# Antibody variants against a bacterial four-helix bundle protein

The target was a bacterial four-helix bundle protein.

Target sequence: MDRKNINRGFKKLRVWQDSVSLYILACKTFEKFPFELKKVASNVIDSSHSISRNISEGYCRRSIKEYLNHLNIALGSCGEFHSCYESFNRAGQITGEEYDELDQLHYKVENGLLKLIESLQKKQASGNWQDTFQ

Starting antibody Fv, numbered sequentially along each chain: VH: EVQLVQSGAEVKKPGESLKISCKGSGYRYPRLFISWVRQMPGKGLEWMGFIDADDDDINYAPSFQGQVTISADKSISTAYLQWSSLKASDTAMYYCARIYNGRLGTALLSWGQGTLVTVSS VL: DIQMTQSPSSLSASVGDRVTITCRASQSISSKLAWYQQKPGKAPKLLIYAADRLRSGVPSRFSGSGSGTDFTLTISSLQPEDFATYYCQQMYSYPLTFGQGTKVEIK

Backbone model:
Amino acid sequence: MDRKNINRGFKKLRVWQDSVSLYILACKTFEKFPFELKKVASNVIDSSHSISRNISEGYCRRSIKEYLNHLNIALGSCGEFHSCYESFNRAGQITGEEYDELDQLHYKVENGLLKLIESLQKKQASGNWQDTFQ
Amino acid sequence: EVQLVQSGAEVKKPGESLKISCKGSGYRYPRLFISWVRQMPGKGLEWMGFIDADDDDINYAPSFQGQVTISADKSISTAYLQWSSLKASDTAMYYCARIYNGRLGTALLSWGQGTLVTVSS
Amino acid sequence: DIQMTQSPSSLSASVGDRVTITCRASQSISSKLAWYQQKPGKAPKLLIYAADRLRSGVPSRFSGSGSGTDFTLTISSLQPEDFATYYCQQMYSYPLTFGQGTKVEIK
């Protein structure tokens, strides 16, 4: 993937767009949590937002090594988010419909992230990456 | 609650074209990801294919590949099923359904009311 | 393509009866099976997905079990509104495929 406009290039990534949609869904789902669950609601919303933040940060780094490092952090945030909404579902804190919506979009984001990582790993292995912006 | 409203019943002659619609509403997160299902009179359910409009991803069951066209217009949350030349064997009830696709697999959550298509001379 | 075979094709039962419908996949589908209810003139309704997960709003008299190739839908005490046709669907891979259906009728 060639990076031509560092301020706007990551917005064209499907996985970034989907991760922002996941954040929006997380906000809508968890904003309703009662006061006693405020901390865990804040944590799950933050973990969903961390996915898009790390995708964009990695995109804006010069080296493919730094890019892959940030995408690995984004993947960790995917795992954290998944663990949270799975736990909330088992605890009866979200409805089955809310669980299904979160799980579908999270699955799409996770798969998109894995595909991006794989594509970059191939470019790294073949030497088809230029660390210097033009 | 997500609702799918389909276009009304159609009576057609062989060789005519037809496009039926499926409009979604009530999404908390709008994602137009729709399957079409055929049910011939007195018969069971046959999955025809899907469209995920966000990705422009369309998939057909092998027996329907080349027989119909699935499309969508995201701006009005509407999916379409289309025939260029109807046959009498196309007489059936056609359902659209909202897809669940996740780690648990793929299921059809909400169904439209159905569109009866009758093709006769 | 994964073929789904339901048994029986029809059955007659009385209100209050325990009803069991089976579904067999032509290959292992893990626990990735859905059950639908369809009443005459109506769209199908999802009852159960992932073999044993009850959809919100579905009465608890419905239950699902099984994994691999053999699956069961059970209605513990049949009610008047349960007389319908039931379909299984494998959730495992495209193309999605349905069983041929099981019609549950009044005895």

All structures and outcomes reported here come from computational predictions, not from measurements of binding.

## 1. Heavy-chain Arg28Leu, Tyr29Arg and Leu104Tyr

In CDR-H1, Arg28 formed a salt bridge with target Glu101 and hydrogen bonds with target Lys28 and Thr29, but lay near the target's positively charged Lys32. Tyr29 contacted target Ser21 and Leu105, while Leu104 in CDR-H3 had no stable partner.

The modelled interface improved, and this mutant became the baseline. Leu28 kept the backbone hydrogen bond to target Lys28 and rested against target Glu97, Glu98 and Glu101. Heavy-chain Arg29 and Arg98 now paired with target Glu101, while Tyr104 only grazed the surface. Relocating the positive charge may have relieved repulsion while still satisfying the glutamate, although no swap was tested alone.

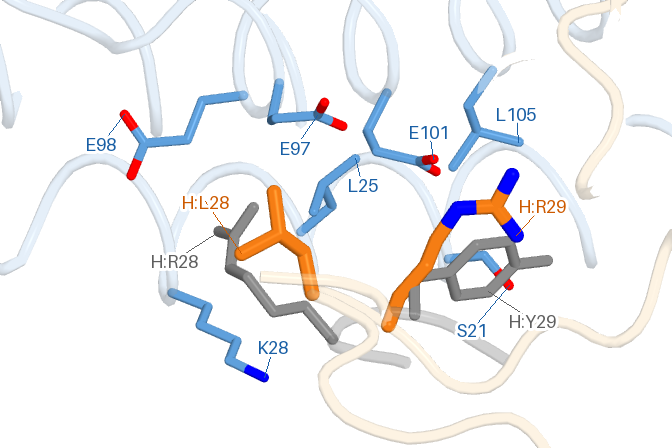
Heavy-chain Arg28Leu and Tyr29Arg near target Lys28, Glu101 and Leu105, with old side chains gray, new ones orange and target residues blue. These views use one predicted model apiece and draw its polar contacts as dashes; the text counts only contacts that most of the models share.

## 2. Heavy-chain Asp55Ile, Arg103Lys and Leu109Thr

Asp55 in CDR-H2 formed salt bridges with target Arg14 and Lys108. In CDR-H3, Arg103 engaged target Asp103, His106 and Tyr107, and Leu109 skimmed target Asp100 and Gln104.

The modelled interface deteriorated sharply, and the antibody could not be placed reliably. Lysine keeps arginine's charge but lacks its flat group of hydrogen-bond donors, which may have mattered here. The other swaps could also have contributed.

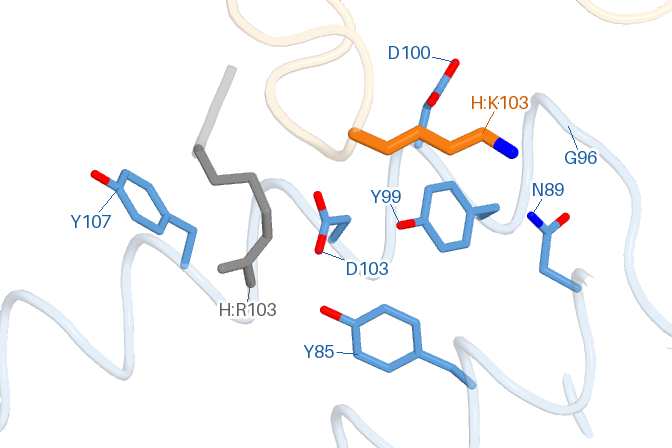
Heavy-chain Arg103Lys laid onto the earlier design's pose, near target Tyr85, Asp103 and Tyr107.

## 3. Heavy-chain Arg29Tyr and Asn101Ala, light-chain Tyr94Asn

Arg29 paired with target Glu101 and lay against target Leu105. Asn101 in CDR-H3 made a backbone hydrogen bond to target Gln104, and Tyr94 in CDR-L3 made no lasting contact.

These swaps caused the modelled interface to deteriorate. Tyr29 hydrogen-bonded to target Ser21 and touched target Leu25 and Leu105. Ala101 preserved the backbone bond, and Asn94 remained unengaged. The lost salt bridge at heavy-chain position 29 was therefore the likeliest cause.

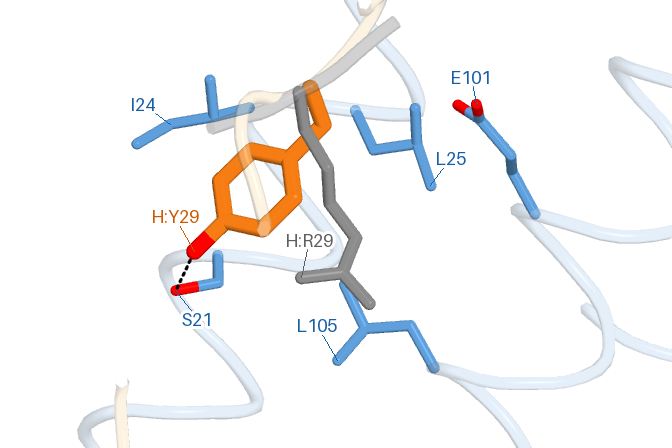
Heavy-chain Arg29Tyr near target Ser21, Leu25, Glu101 and Leu105.

## 4. Heavy-chain Leu109Val

Leu109 in CDR-H3 had only marginal contact with target Asp100 and Gln104.

With this single swap the modelled interface improved, giving a new baseline. Val109 merely brushed target Asp100, but heavy-chain Val2 now reached target Glu97 and light-chain Arg55 reached target Gly96. Heavy-chain Asp55 lost its salt bridges, and light-chain Tyr49 its hydrogen bond to target Asp100. The smaller side chain may have let the antibody settle differently, since its own contacts did not explain the gain.

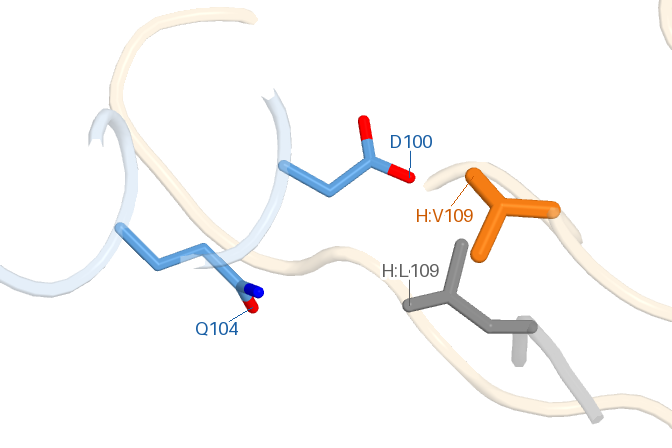
Heavy-chain Leu109Val beside target Asp100 and Gln104.

## 5. Heavy-chain Tyr100Lys and Ser110Thr

In CDR-H3, Tyr100 lay across target Asp100 and Gln104 and hydrogen-bonded to target Asp103. Ser110 was at the fringe of target Glu97.

A large deterioration of the modelled interface followed, leaving no dependable binding geometry. Although lysine complements nearby acids in charge, it probably could not replace tyrosine's broad ring and hydroxyl. The effect of Thr110 was not separated.

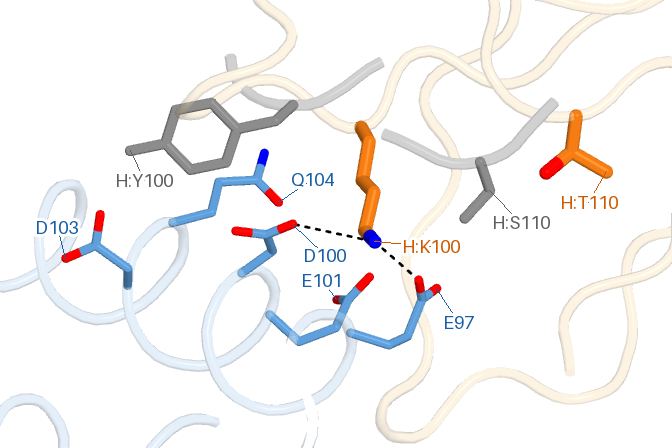
Heavy-chain Tyr100Lys and Ser110Thr near target Glu97, Asp100, Asp103 and Gln104.

## 6. Heavy-chain Asp55Arg, light-chain Tyr49Trp

Asp55 in CDR-H2 no longer had a stable partner, and framework residue Tyr49 rested against target Tyr99.

The modelled interface improved, and both swaps were carried into the baseline. Trp49 kept the contact with target Tyr99, while heavy-chain Arg55 stayed unengaged and light-chain Arg55 lost its contact with target Gly96. The larger indole ring may have covered the target tyrosine better, though an indirect effect of the charge reversal remained possible.

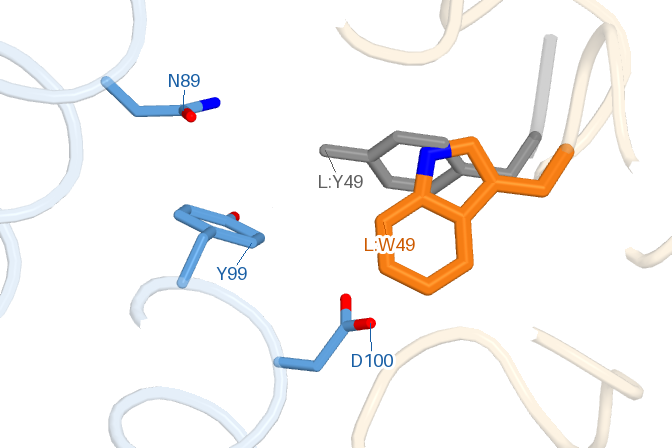
Light-chain Tyr49Trp near target Asn89, Tyr99 and Asp100.

## 7. Heavy-chain Arg29Tyr, light-chain Met91Arg

Arg29 supplied a salt bridge to target Glu101, whereas Met91 in CDR-L3 had no persistent target contact.

Here the modelled interface deteriorated severely, and the docking arrangement became uncertain. Losing the salt bridge plausibly contributed, as in mutant 3. Arg91 may also have disturbed the neighbouring loops by replacing a hydrophobic side chain with a charged one.

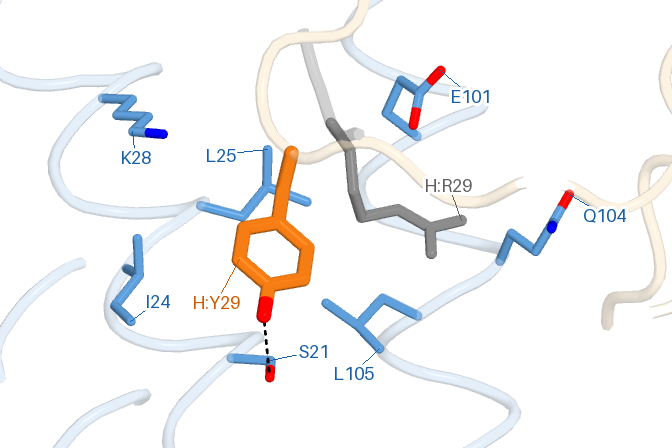
Heavy-chain Arg29Tyr near target Ser21, Leu25 and Glu101.

## 8. Heavy-chain Arg29Leu, Arg98Ser and Tyr100Asp

Arg29 and Arg98 both paired with target Glu101, and Tyr100 contacted target Asp100, Asp103 and Gln104.

The result was a much deteriorated modelled interface with no trustworthy pose. Together, the swaps removed positive charge and an aromatic ring and set an aspartate facing an acidic surface. Poor charge complementarity was a likely explanation.

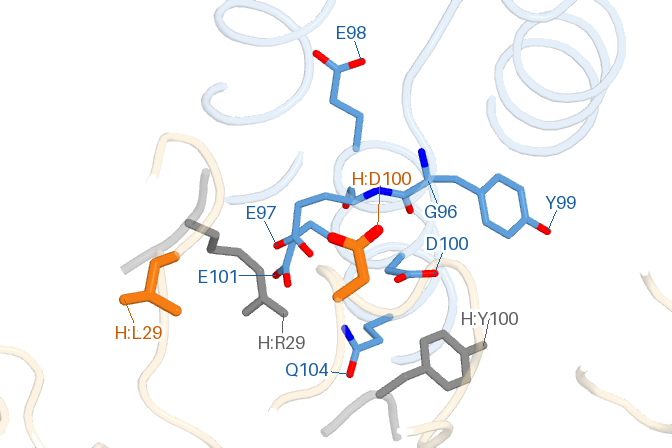
Heavy-chain Arg29Leu and Tyr100Asp laid onto the earlier design's pose, near target Asp100, Glu101 and Gln104.

## 9. Heavy-chain Leu28Tyr and Tyr104Glu

Leu28 sat against target Glu98 and Glu101, with a backbone hydrogen bond to target Lys28. Tyr104 by now hydrogen-bonded to target Tyr99.

The modelled interface deteriorated greatly, and no convincing complex emerged. Tyr28 may have been too bulky for the leucine's site, or Glu104 may have been repelled by the target's acidic helix.

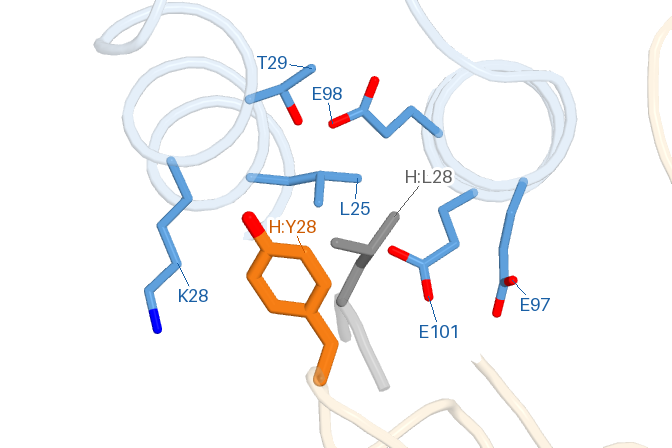
Heavy-chain Leu28Tyr among target Leu25, Lys28, Glu98 and Glu101.

## 10. Heavy-chain Leu28Glu

Leu28 in CDR-H1 lay between target Lys28, Glu98 and Glu101.

This swap alone made the modelled interface deteriorate substantially. Glu28 retained only faint contact with target Lys28. Heavy-chain Arg29 and Arg98 lost their salt bridges to target Glu101, and light-chain Arg53 lost its hydrogen bond to target Tyr99. Repulsion from the target glutamates probably displaced the antibody, outweighing any attraction to the lysine.

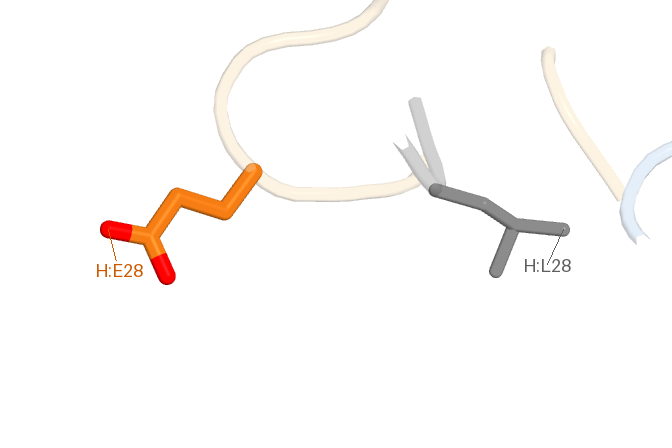
Heavy-chain Leu28Glu with the old binder laid onto the new pose, where no target residue is close enough to be drawn.

## 11. Heavy-chain Leu28Ile, Arg29Leu and Ile99Leu

Leu28 contacted target Lys28, Glu98 and Glu101, and Arg29 paired with that same Glu101. Ile99 in CDR-H3 lightly touched target Gln104.

The modelled interface again deteriorated markedly. Ile28 and Leu29 both lay against target Leu25 and Lys28, and Ile28 made a backbone hydrogen bond to target Glu101. Leu99 remained peripheral. Heavy-chain Arg31 approached the like-charged target Lys108, and light-chain Arg53 let go of target Tyr99. The added hydrophobic contact apparently did not offset these changes and the loss of Arg29's salt bridge.

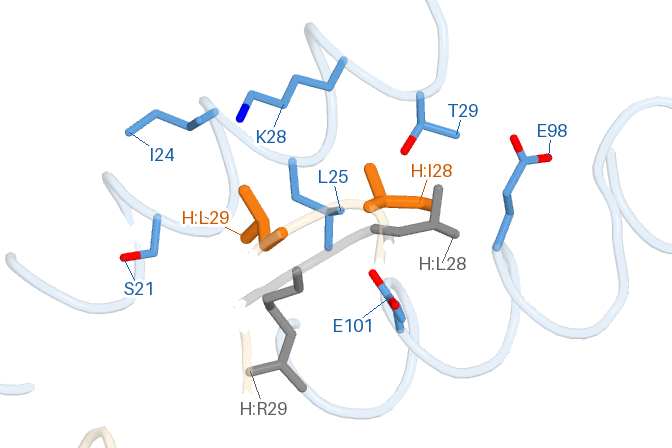
Heavy-chain Leu28Ile and Arg29Leu near target Leu25, Lys28, Glu98 and Glu101.

## 12. Heavy-chain Asn101Gly, light-chain Arg55Phe

Asn101 made a backbone hydrogen bond to target Gln104, and Arg55 in CDR-L2 formed a salt bridge with target Asp100.

The pair produced a steep deterioration in the modelled interface, whose geometry was left unresolved. Phenylalanine cannot supply the charge pairing, and glycine may have loosened CDR-H3. Either could account for the result.

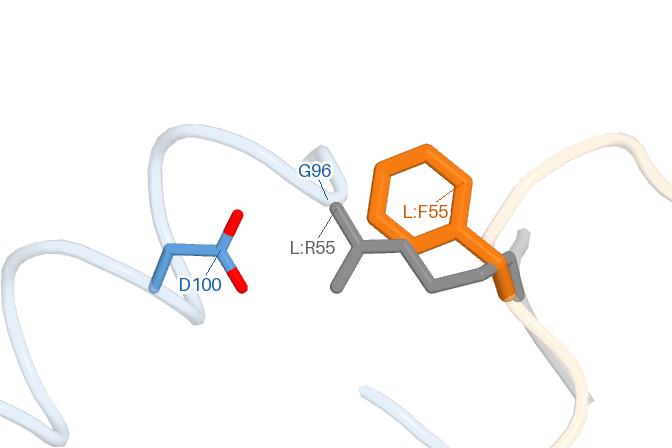
Light-chain Arg55Phe laid onto the earlier design's pose, beside target Gly96 and Asp100.

## 13. Heavy-chain Tyr100Leu, light-chain Trp49Leu and Arg55Ile

Tyr100 contacted target Asp100, Asp103 and Gln104. Trp49 rested against target Tyr99, and Arg55 paired with target Asp100.

The modelled interface deteriorated heavily, with no reliable placement of the antibody. Aliphatic side chains probably could not reproduce the ring contacts, hydrogen bonding and charge pairing along this helix, though their individual costs were unknown.

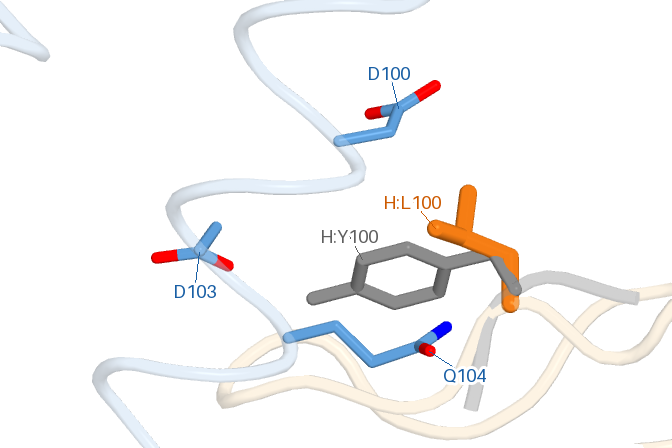
Heavy-chain Tyr100Leu near target Asp100, Asp103 and Gln104.

## 14. Heavy-chain Leu28Thr and Arg29Phe

Leu28 touched target Lys28, Glu98 and Glu101, and Arg29 formed its salt bridge with target Glu101.

This mutant's modelled interface deteriorated. Thr28 contacted only target Lys28, and Phe29 rested on target Leu25. Heavy-chain Arg55 came near the like-charged target Arg14, while light-chain Arg53 moved away from target Arg90 and Tyr99. Neither new residue engaged target Glu101, which likely contributed to the decline.

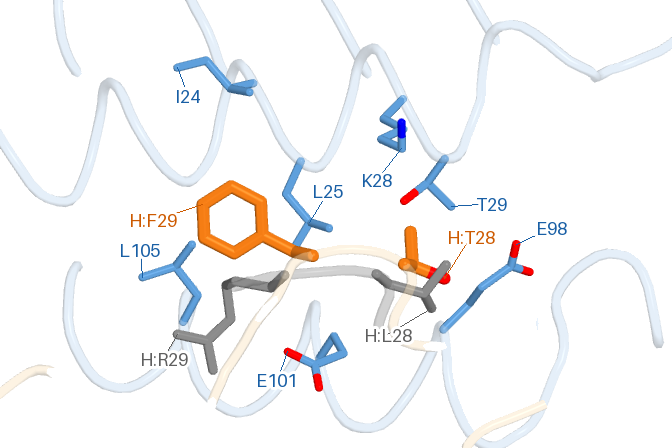
Heavy-chain Leu28Thr and Arg29Phe near target Leu25, Lys28 and Glu101.

## Final design and target preferences

Mutant 6 was the best overall, carrying heavy-chain Arg28Leu, Tyr29Arg, Asp55Arg, Leu104Tyr and Leu109Val with light-chain Tyr49Trp. Its modelled interface was greatly improved over the start and was predicted with moderate confidence.

Final sequence: VH: EVQLVQSGAEVKKPGESLKISCKGSGYLRPRLFISWVRQMPGKGLEWMGFIDADRDDINYAPSFQGQVTISADKSISTAYLQWSSLKASDTAMYYCARIYNGRYGTALVSWGQGTLVTVSS VL: DIQMTQSPSSLSASVGDRVTITCRASQSISSKLAWYQQKPGKAPKLLIWAADRLRSGVPSRFSGSGSGTDFTLTISSLQPEDFATYYCQQMYSYPLTFGQGTKVEIK

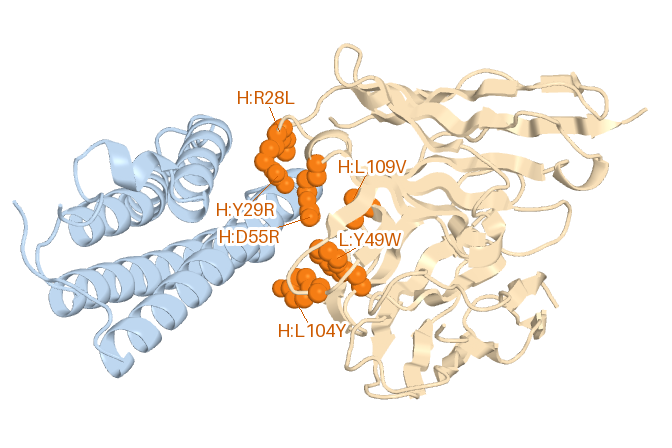
The final complex, with the target pale blue, the antibody pale orange and side chains that differ from the start shown as orange spheres.

The predictions favored arginines facing the target's acidic residues. Heavy-chain Arg29 and Arg98 paired with target Glu101, and heavy-chain Arg103 with target Asp103 and Glu110. Light-chain Arg53 and Arg55 paired with target Glu86 and Asp100, respectively.

Aromatic side chains were favored alongside these charges: heavy-chain Tyr100 over target Asp100 and Gln104, and heavy-chain Tyr104 and light-chain Trp49 at target Tyr99. Leucine was preferred at heavy-chain position 28, and valine over leucine at heavy-chain position 109.

The predictions disfavored acidic residues facing this surface, most clearly at heavy-chain position 28. Mutants that replaced heavy-chain Arg29, Tyr100 or Arg103, or light-chain Arg55, also fared worse, although each carried other swaps. Extra hydrophobic contact with target Leu25 never made up for giving up Arg29's salt bridge.